User: Here are a target and a minibinder.

The target, a coenzyme Q-binding protein COQ10 START domain-containing protein: MPTIHLTTFIQAPPSRVFDLSRSIDLHRKTMSKYGEEAVGGTRMGLMNLHETVTWKARHLGKNRLLKSKITSLKPPVSFIDEMLEGDFKSFKHEHHFKEVANGTLMIDYLHYEVPYGFLGYAVDRFYLKNYLTALLETRNQGIKAYAETDQWKRVLEGIV

The starting binder: QEEFLSEEEKRFLEVLEKLFEKFFEKYPDNPSPEAFRDFLRENRDFFEDDGIDEEFFFLFFKRVFELFDALAASAKLQ

The predicted pose of the binder on its target:
Amino acid sequence: MPTIHLTTFIQAPPSRVFDLSRSIDLHRKTMSKYGEEAVGGTRMGLMNLHETVTWKARHLGKNRLLKSKITSLKPPVSFIDEMLEGDFKSFKHEHHFKEVANGTLMIDYLHYEVPYGFLGYAVDRFYLKNYLTALLETRNQGIKAYAETDQWKRVLEGIV
Amino acid sequence: QEEFLSEEEKRFLEVLEKLFEKFFEKYPDNPSPEAFRDFLRENRDFFEDDGIDEEFFFLFFKRVFELFDALAASAKLQ
């Protein structure tokens, strides 16, 4: 089962990084250019234990749905989200946050399985693993940018 | 994870890997099904020796590309 492991240093408190990482509002802001919208479950704010969100995105003239759930939540140390419905065979994302001298070490483990046997194996080998790694790196740089500047206030102010 | 691949599938992947390596060297910025079709047309000798035709490679690549696009869209929603 393919696994992607990333570590990102962020000069911000663990609680801020933790909350930004589970913010539906930050996710919507960073991914809005793909025509996506939250259509079910928790549609704004911070995801909590056992909460779900259902996203809809248009792709190749078709609507794609992804439903994910927070299956573990230990503020501000870790959380896990897992796909319940979507195009992967399985998709599980572990988020870990370790306090260090001048900030937070954000650690990601992304575990996924690709459907359709041989076709899925080819997709992963030639495209998907590298794509997912780059996507996760981009996501993490976005969280870093918001956390290390005043931009986090636009996402987290009003949520206590 | 290749533990469930037949010997035929393994051989096909070897040919496909070499073909994709050449394809991405030539089209590093704009890989598309259309570019891949043009690439196959220009490199018929490469795969005709293995008994696998151009249309099969194109259709397989198209399916690979379509599945990748679907998974990429889904992954962005996480």

Where do they meet?

Model: Binder helices 1 and 3 lie against a largely hydrophobic, helical stretch of the target, from Phe118 to Tyr131. The binder's tail reaches toward the target's Trp55, Leu66 and Phe91. All complexes here are modeled, so every outcome is a prediction, not a measurement.

User: The first trial combines E9F and L67Q. Binder Glu9 touches target Phe118, and Leu67 rests on target Tyr116, Leu119 and Val123. True or false: predicted binding weakens.

Model: True, so the starting binder remains the parent sequence. The variant's placement is uncertain, but polar glutamine plausibly suits that greasy patch less than leucine.

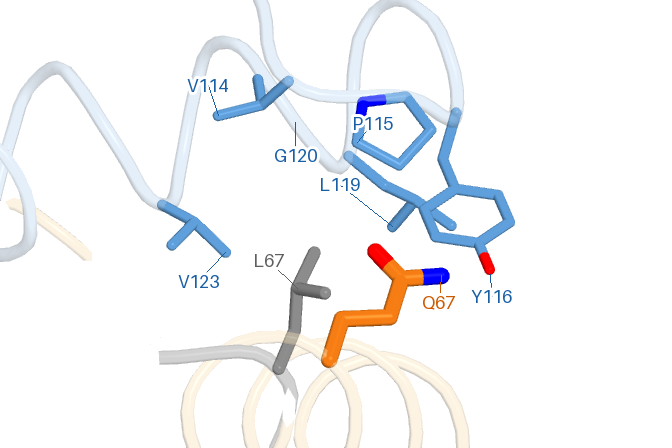
L67Q near target Tyr116, Leu119 and Val123, with the old side chain gray, the new one orange and target residues blue. Dashes in these pictures mark polar contacts in a single prediction; the discussion ignores those that don't recur across predictions.

User: Next come E17D, F20W and R63N. Glu17 forms a salt bridge with target Arg125, Glu17 and Phe20 touch target Phe126, and Arg63 meets target Leu119. What affinity change is expected?

Model: None to speak of, so the parent stays. Asp17 keeps the salt bridge but leaves Phe126, Trp20 adds target Tyr127, and Asn63 still meets Leu119. Small gains and losses may cancel.

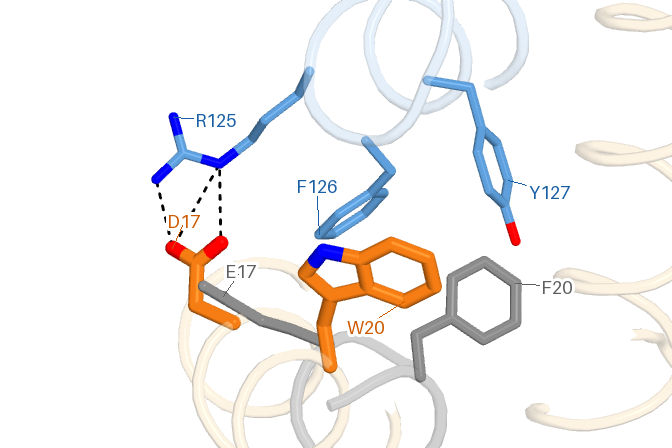
E17D and F20W beside target Arg125, Phe126 and Tyr127.

User: Gln1 grazes target Met1 and Tyr121, while Leu13 contacts target Phe118, Tyr121 and Phe126. Do Q1R and L13W weaken modeled binding?

Model: No, it is essentially unchanged, and neither is kept. Without a reliable pose, how the tryptophan fits is unknown.

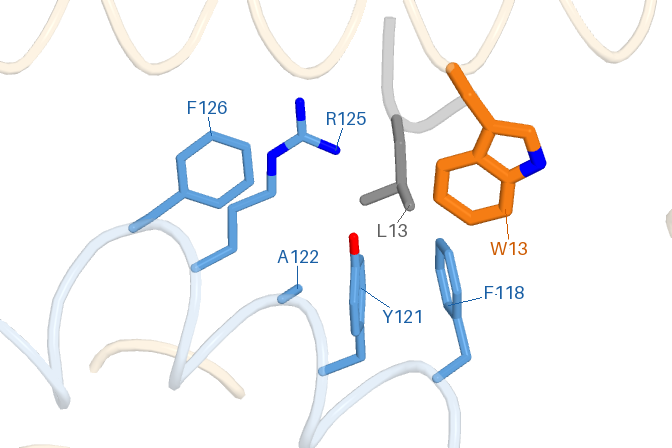
L13W near target Phe118, Tyr121 and Phe126, overlaid on the parent's pose.

User: Now L67E, L77Y and Q78W. Leu67 covers its hydrophobic patch, Leu77 touches target Glu36, Trp55 and Leu66, and Gln78 meets target Leu66 and Phe91. True or false: predicted affinity falls.

Model: True, and all are dropped. The geometry is unresolved, but burying a charge at 67 could be costly, and larger rings might crowd the tail.

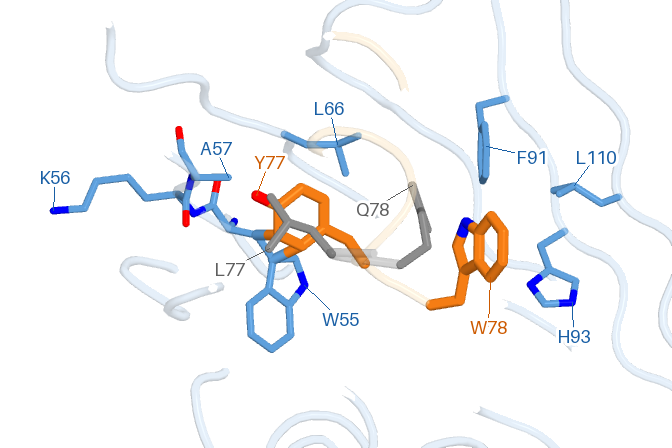
L77Y and Q78W near target Trp55, Leu66 and Phe91.

User: What affinity change is expected from E9I with F68M? Glu9 borders target Phe118, and Phe68 lies against target Tyr127, Leu128 and Tyr131.

Model: Hardly any, so the parent stands. Long, nonpolar methionine may partly substitute for the ring, though no trustworthy pose confirms this.

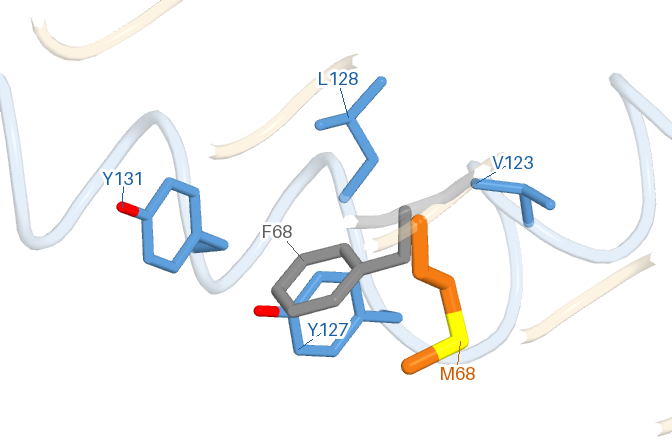
F68M among target Val123, Tyr127, Leu128 and Tyr131.

User: Gln1 skims the target, while Leu71 nestles among target Asp87, Phe88, Val114 and Leu128. Do Q1V and L71Y make a weaker binder in the model?

Model: Yes, and both are discarded. Tyrosine may be too bulky for the leucine's niche, although the new contacts cannot be established.

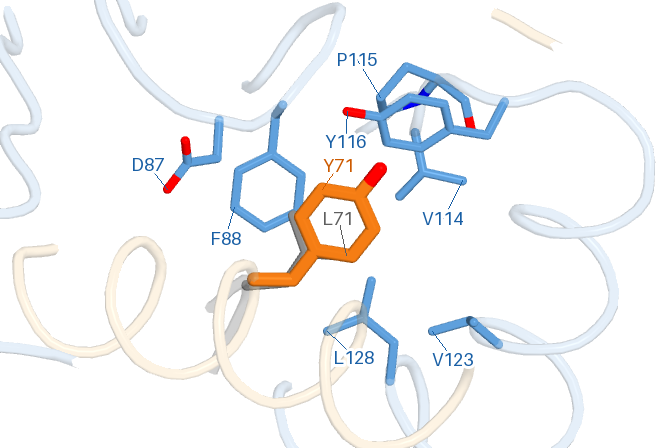
L71Y near target Asp87, Phe88, Val114 and Leu128.

User: Consider F68M, A73Q and L77Q. Phe68 meets target Tyr127, Leu128 and Tyr131, Ala73 touches target His59, and Leu77 lies by target Trp55 and Leu66. True or false: computed binding weakens.

Model: True, so the parent is retained. The pose is doubtful, but F68M was tolerated alongside E9I, which casts suspicion on the glutamines, perhaps through lost hydrophobic contact at 77.

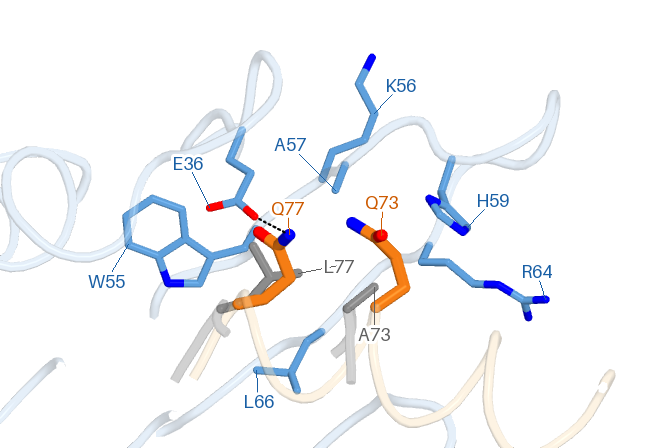
L77Q and A73Q near target Trp55, His59 and Leu66.

User: How about F24R, V64M and A72E? Phe24 touches target Tyr127, Val64 contacts target Leu119, Val123 and Tyr127, and Ala72 meets target Tyr131. What is the expected affinity change?

Model: A large increase, and this becomes the parent sequence. Met64 keeps valine's partners and also reaches target Ala122 and Phe126. Arg24 hydrogen-bonds to the backbone of Phe126, and Glu72 stays against Tyr131. Binder Phe20 and Phe68 gain target Tyr127 and Val123, respectively. Methionine's longer, flexible chain probably fills the hydrophobic surface better, but no mutation can be credited alone.

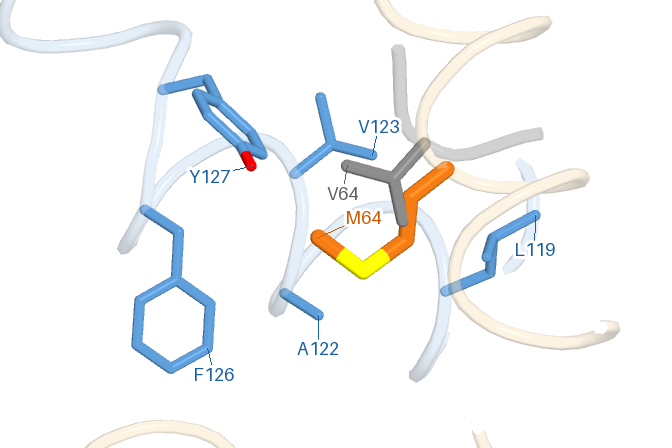
V64M against target Leu119, Ala122, Val123, Phe126 and Tyr127.

User: Phe68 now spans target Val123, Tyr127, Leu128 and Tyr131, and Ala73 touches target His59 and Arg64. Do F68L and A73G weaken predicted binding?

Model: Yes, so neither is carried forward. Leu68 loses Leu128 and Tyr131, Gly73 only brushes the target, and binder Met64 slips off target Ala122 and Phe126. The smaller side chains seem to loosen the packing.

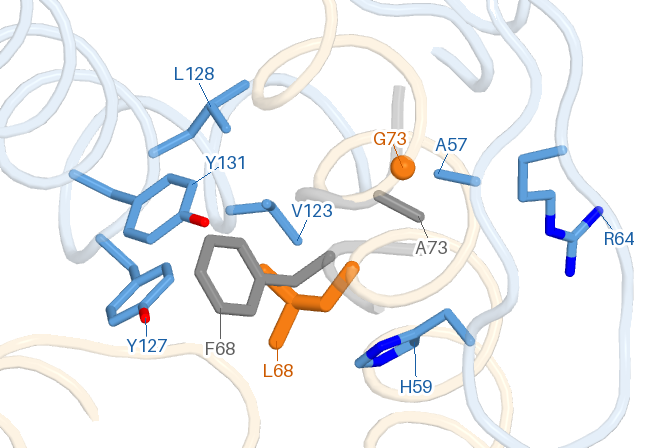
F68L and A73G near target His59, Arg64, Tyr127 and Tyr131.

User: Take Q1S, E9Q and S74G. Gln1 touches target Pro2 and Tyr121, Glu9 target Phe118, and Ser74 target Phe88. True or false: modeled binding weakens.

Model: False, it strengthens, giving a new parent. Gln9 keeps Phe118, Ser1 and Gly74 make only glancing contacts, and binder Phe4 picks up Tyr121. These contacts hardly explain the gain, though glycine might help the tail turn.

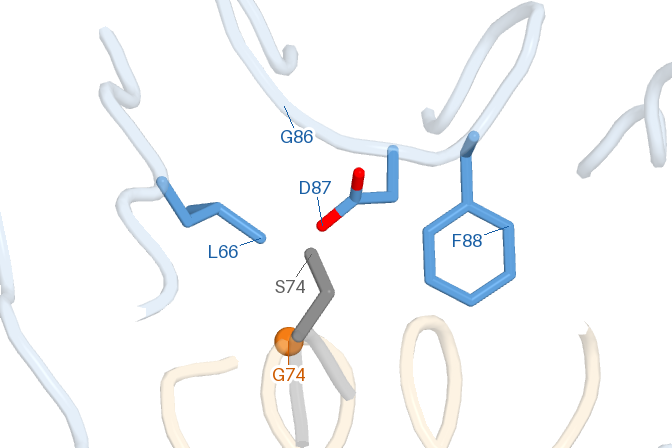
S74G near target Leu66, Asp87 and Phe88.

User: Now L5F, F68V and L77K. Leu5 touches target Phe118 and Tyr121, Phe68 spans target Val123 to Tyr131, and Leu77 meets target Glu36, Trp55, Ala57 and Leu66. What affinity change is expected?

Model: A large decrease, so the parent holds. Phe5 keeps leucine's partners, but Val68 loses Leu128 and Tyr131. Lys77 loses Glu36, Ala57 and a backbone hydrogen bond to target His27. Thinner packing at both 68 and 77 may contribute.

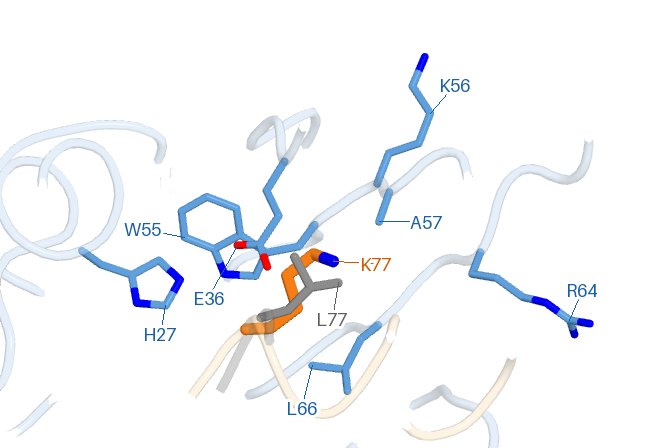
L77K near target His27, Glu36, Trp55 and Leu66.

User: Glu72 rests on target Tyr131, and Lys76 on target Tyr34, Tyr131 and Leu135. Do E72T and K76P lower predicted affinity?

Model: No, they raise it, and both join the parent. Thr72 keeps Tyr131, while Pro76 contacts target Phe91 and Leu135. Binder Leu77 shifts toward target Phe91, Leu110, Leu135 and Leu136. Rigid proline may steer the tail into this hydrophobic pocket, though threonine's share is unknown.

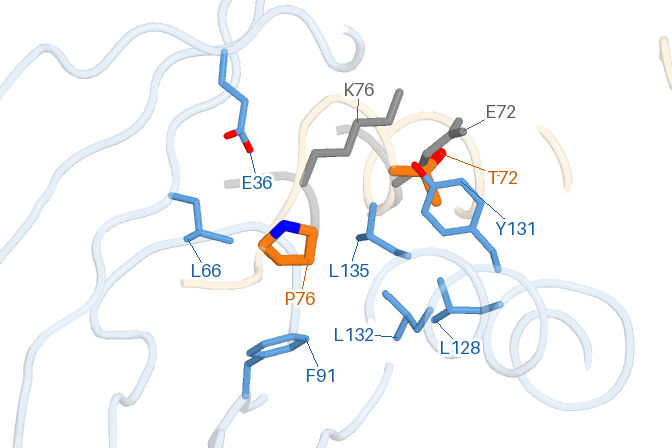
K76P and E72T near target Phe91, Tyr131 and Leu135, with the two binders superimposed.

User: Next are F12L and F68L. Phe12 touches target Phe118, and Phe68 still extends to target Leu128 and Tyr131. True or false: computed affinity drops.

Model: True, and the parent is unchanged. Leu12 keeps Phe118, but Leu68 again reaches only target Val123 and Tyr127. Leucine looks too short to bridge this patch.

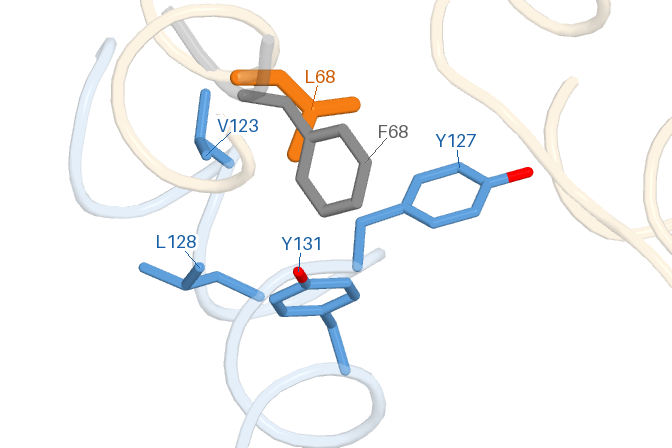
F68L among target Val123, Tyr127, Leu128 and Tyr131.

User: What affinity change is expected if F68L comes with L5F instead? Phe68 has the same partners, and Leu5 lies on target Phe118 and Tyr121.

Model: A steep decrease, so both are rejected. Leu68 loses the same contacts. Phe5 keeps its partners, but binder Phe4 leaves Tyr121, as in the earlier L5F variant. The larger drop suggests that a ring at 5 carries its own cost.

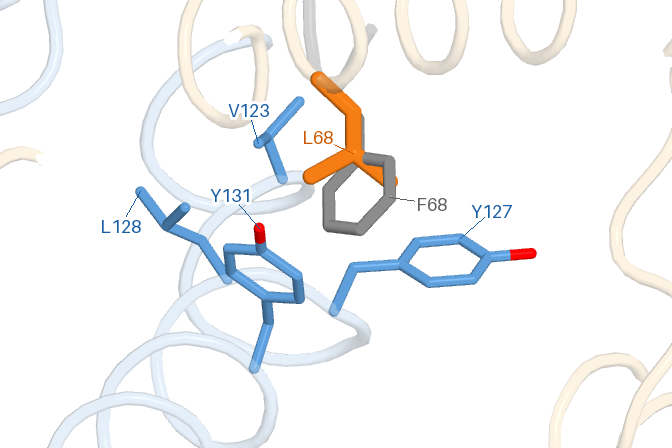
F68L beside target Val123, Tyr127, Leu128 and Tyr131.

User: Glu21 and Arg44 have no lasting contact with the target, and Arg63 touches target Leu119. Do E21A, R44P and R63K weaken modeled binding?

Model: No, it barely shifts, and the parent stays. Ala21 and Pro44 remain off the interface. Lys63 still meets Leu119, presumably because lysine and arginine have similar hydrocarbon stems.

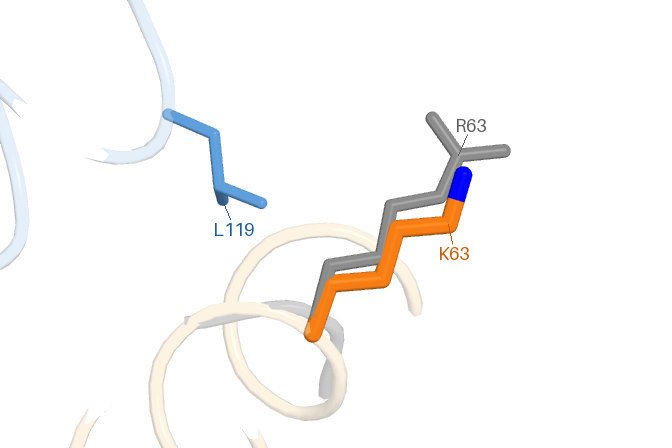
R63K beside target Leu119.

User: Consider F12L with A75R. Phe12 touches target Phe118, while Ala75 contacts target Met31 and hydrogen-bonds through its backbone to target Glu36. True or false: predicted binding weakens.

Model: False, it stays about level, and neither is adopted. Leu12 retains Phe118. Arg75 adds a salt bridge to Glu36, a hydrogen bond to the Met31 backbone, and contact with target His27, Tyr34 and Trp55. The cost of stripping water from arginine may offset these gains. F12L's tolerance here also points to F68L as the problem when those two were paired.

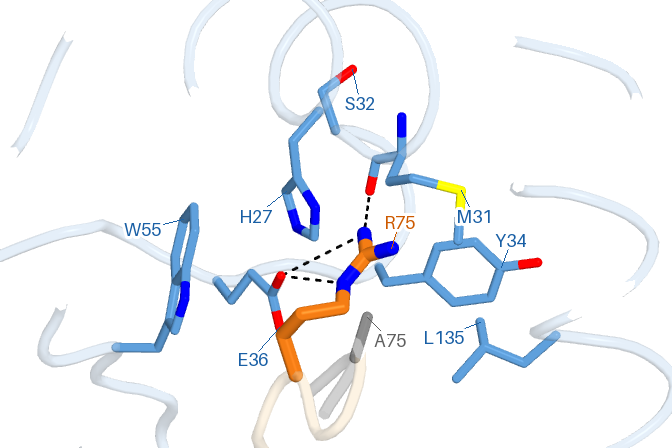
A75R among target His27, Met31, Tyr34, Glu36 and Trp55.

User: What affinity change is expected for F60Y, T72I and L77Q? Phe60 covers target Phe118, Leu119 and Ala122, Thr72 meets target Tyr131, and Leu77 occupies the pocket by target Phe91 and Leu135.

Model: A large decrease, so none is kept. The model cannot place this variant reliably, but a hydroxyl at 60 and an amide at 77 would both bring polar groups to hydrophobic surfaces.

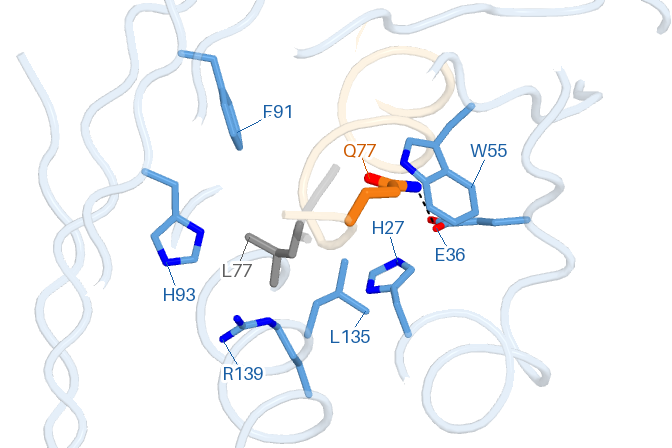
L77Q near target His27, Phe91, Leu135 and Arg139.

User: Phe23 has no stable target contact, Leu67 rests on target Tyr116, Leu119 and Val123, and Leu71 on target Asp87, Phe88 and Leu128. Do F23Y, L67V and L71S weaken predicted binding?

Model: Yes, sharply, and the parent stands. No dependable pose emerges, but shortening both leucines probably leaves gaps beneath binder helix 3.

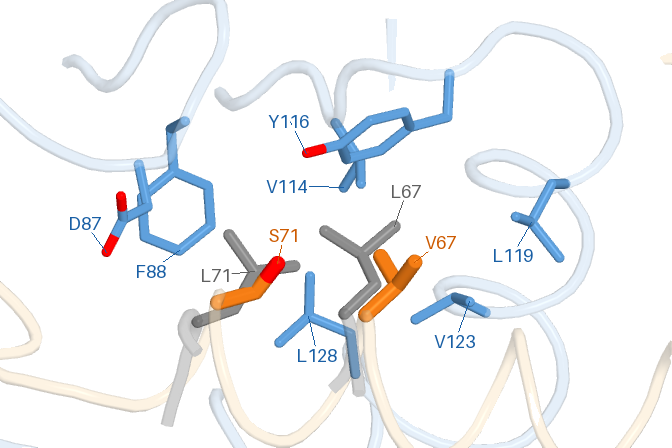
L67V and L71S near target Phe88, Tyr116, Val123 and Leu128.

User: Which design is best overall?

Model: The one carrying Q1S, E9Q, F24R, V64M, A72T, S74G and K76P. It has a confidently modeled interface and is predicted to bind far better than the start.

Its sequence: SEEFLSEEQKRFLEVLEKLFEKFREKYPDNPSPEAFRDFLRENRDFFEDDGIDEEFFFLFFKRMFELFDALTAGAPLQ

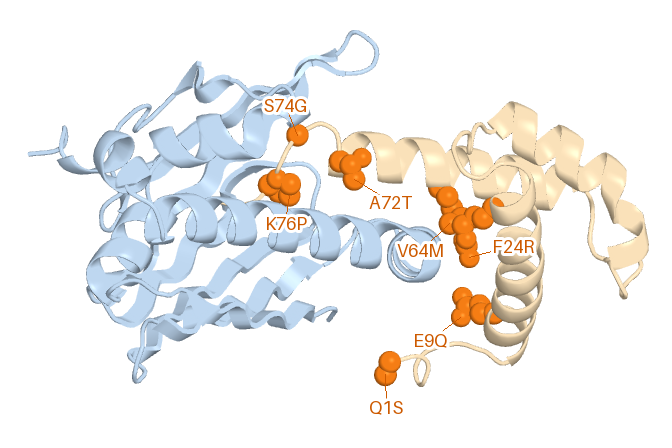
The final complex, with the target pale blue, the binder pale orange and side chains that differ from the start as orange spheres.

User: What does this target want from a binder?

Model: The predictions favor well-fitted hydrophobic packing, though mutations always came in groups, so individual roles are inferred. On binder helix 3, Phe60, Met64, Leu67, Phe68 and Leu71 carry the interface. Position 64 appears to suit a long, flexible side chain, 67 and 71 leucine, and 68 a ring that reaches target Leu128 and Tyr131, with methionine possibly tolerated.

Binder Leu5, Leu13 and Phe20 cover the target's aromatic Phe118, Tyr121 and Phe126, beside an acid at 17 that pairs with target Arg125. In the tail, the predictions favor Gly74, Pro76 and a leucine at 77 for the pocket by target Phe91 and Leu135. Binder positions 12 and 63 look more forgiving.

They disfavor polar or shorter residues at 67, tyrosine or serine at 71, leucine or valine at 68, polar replacements at 77, and phenylalanine at 5.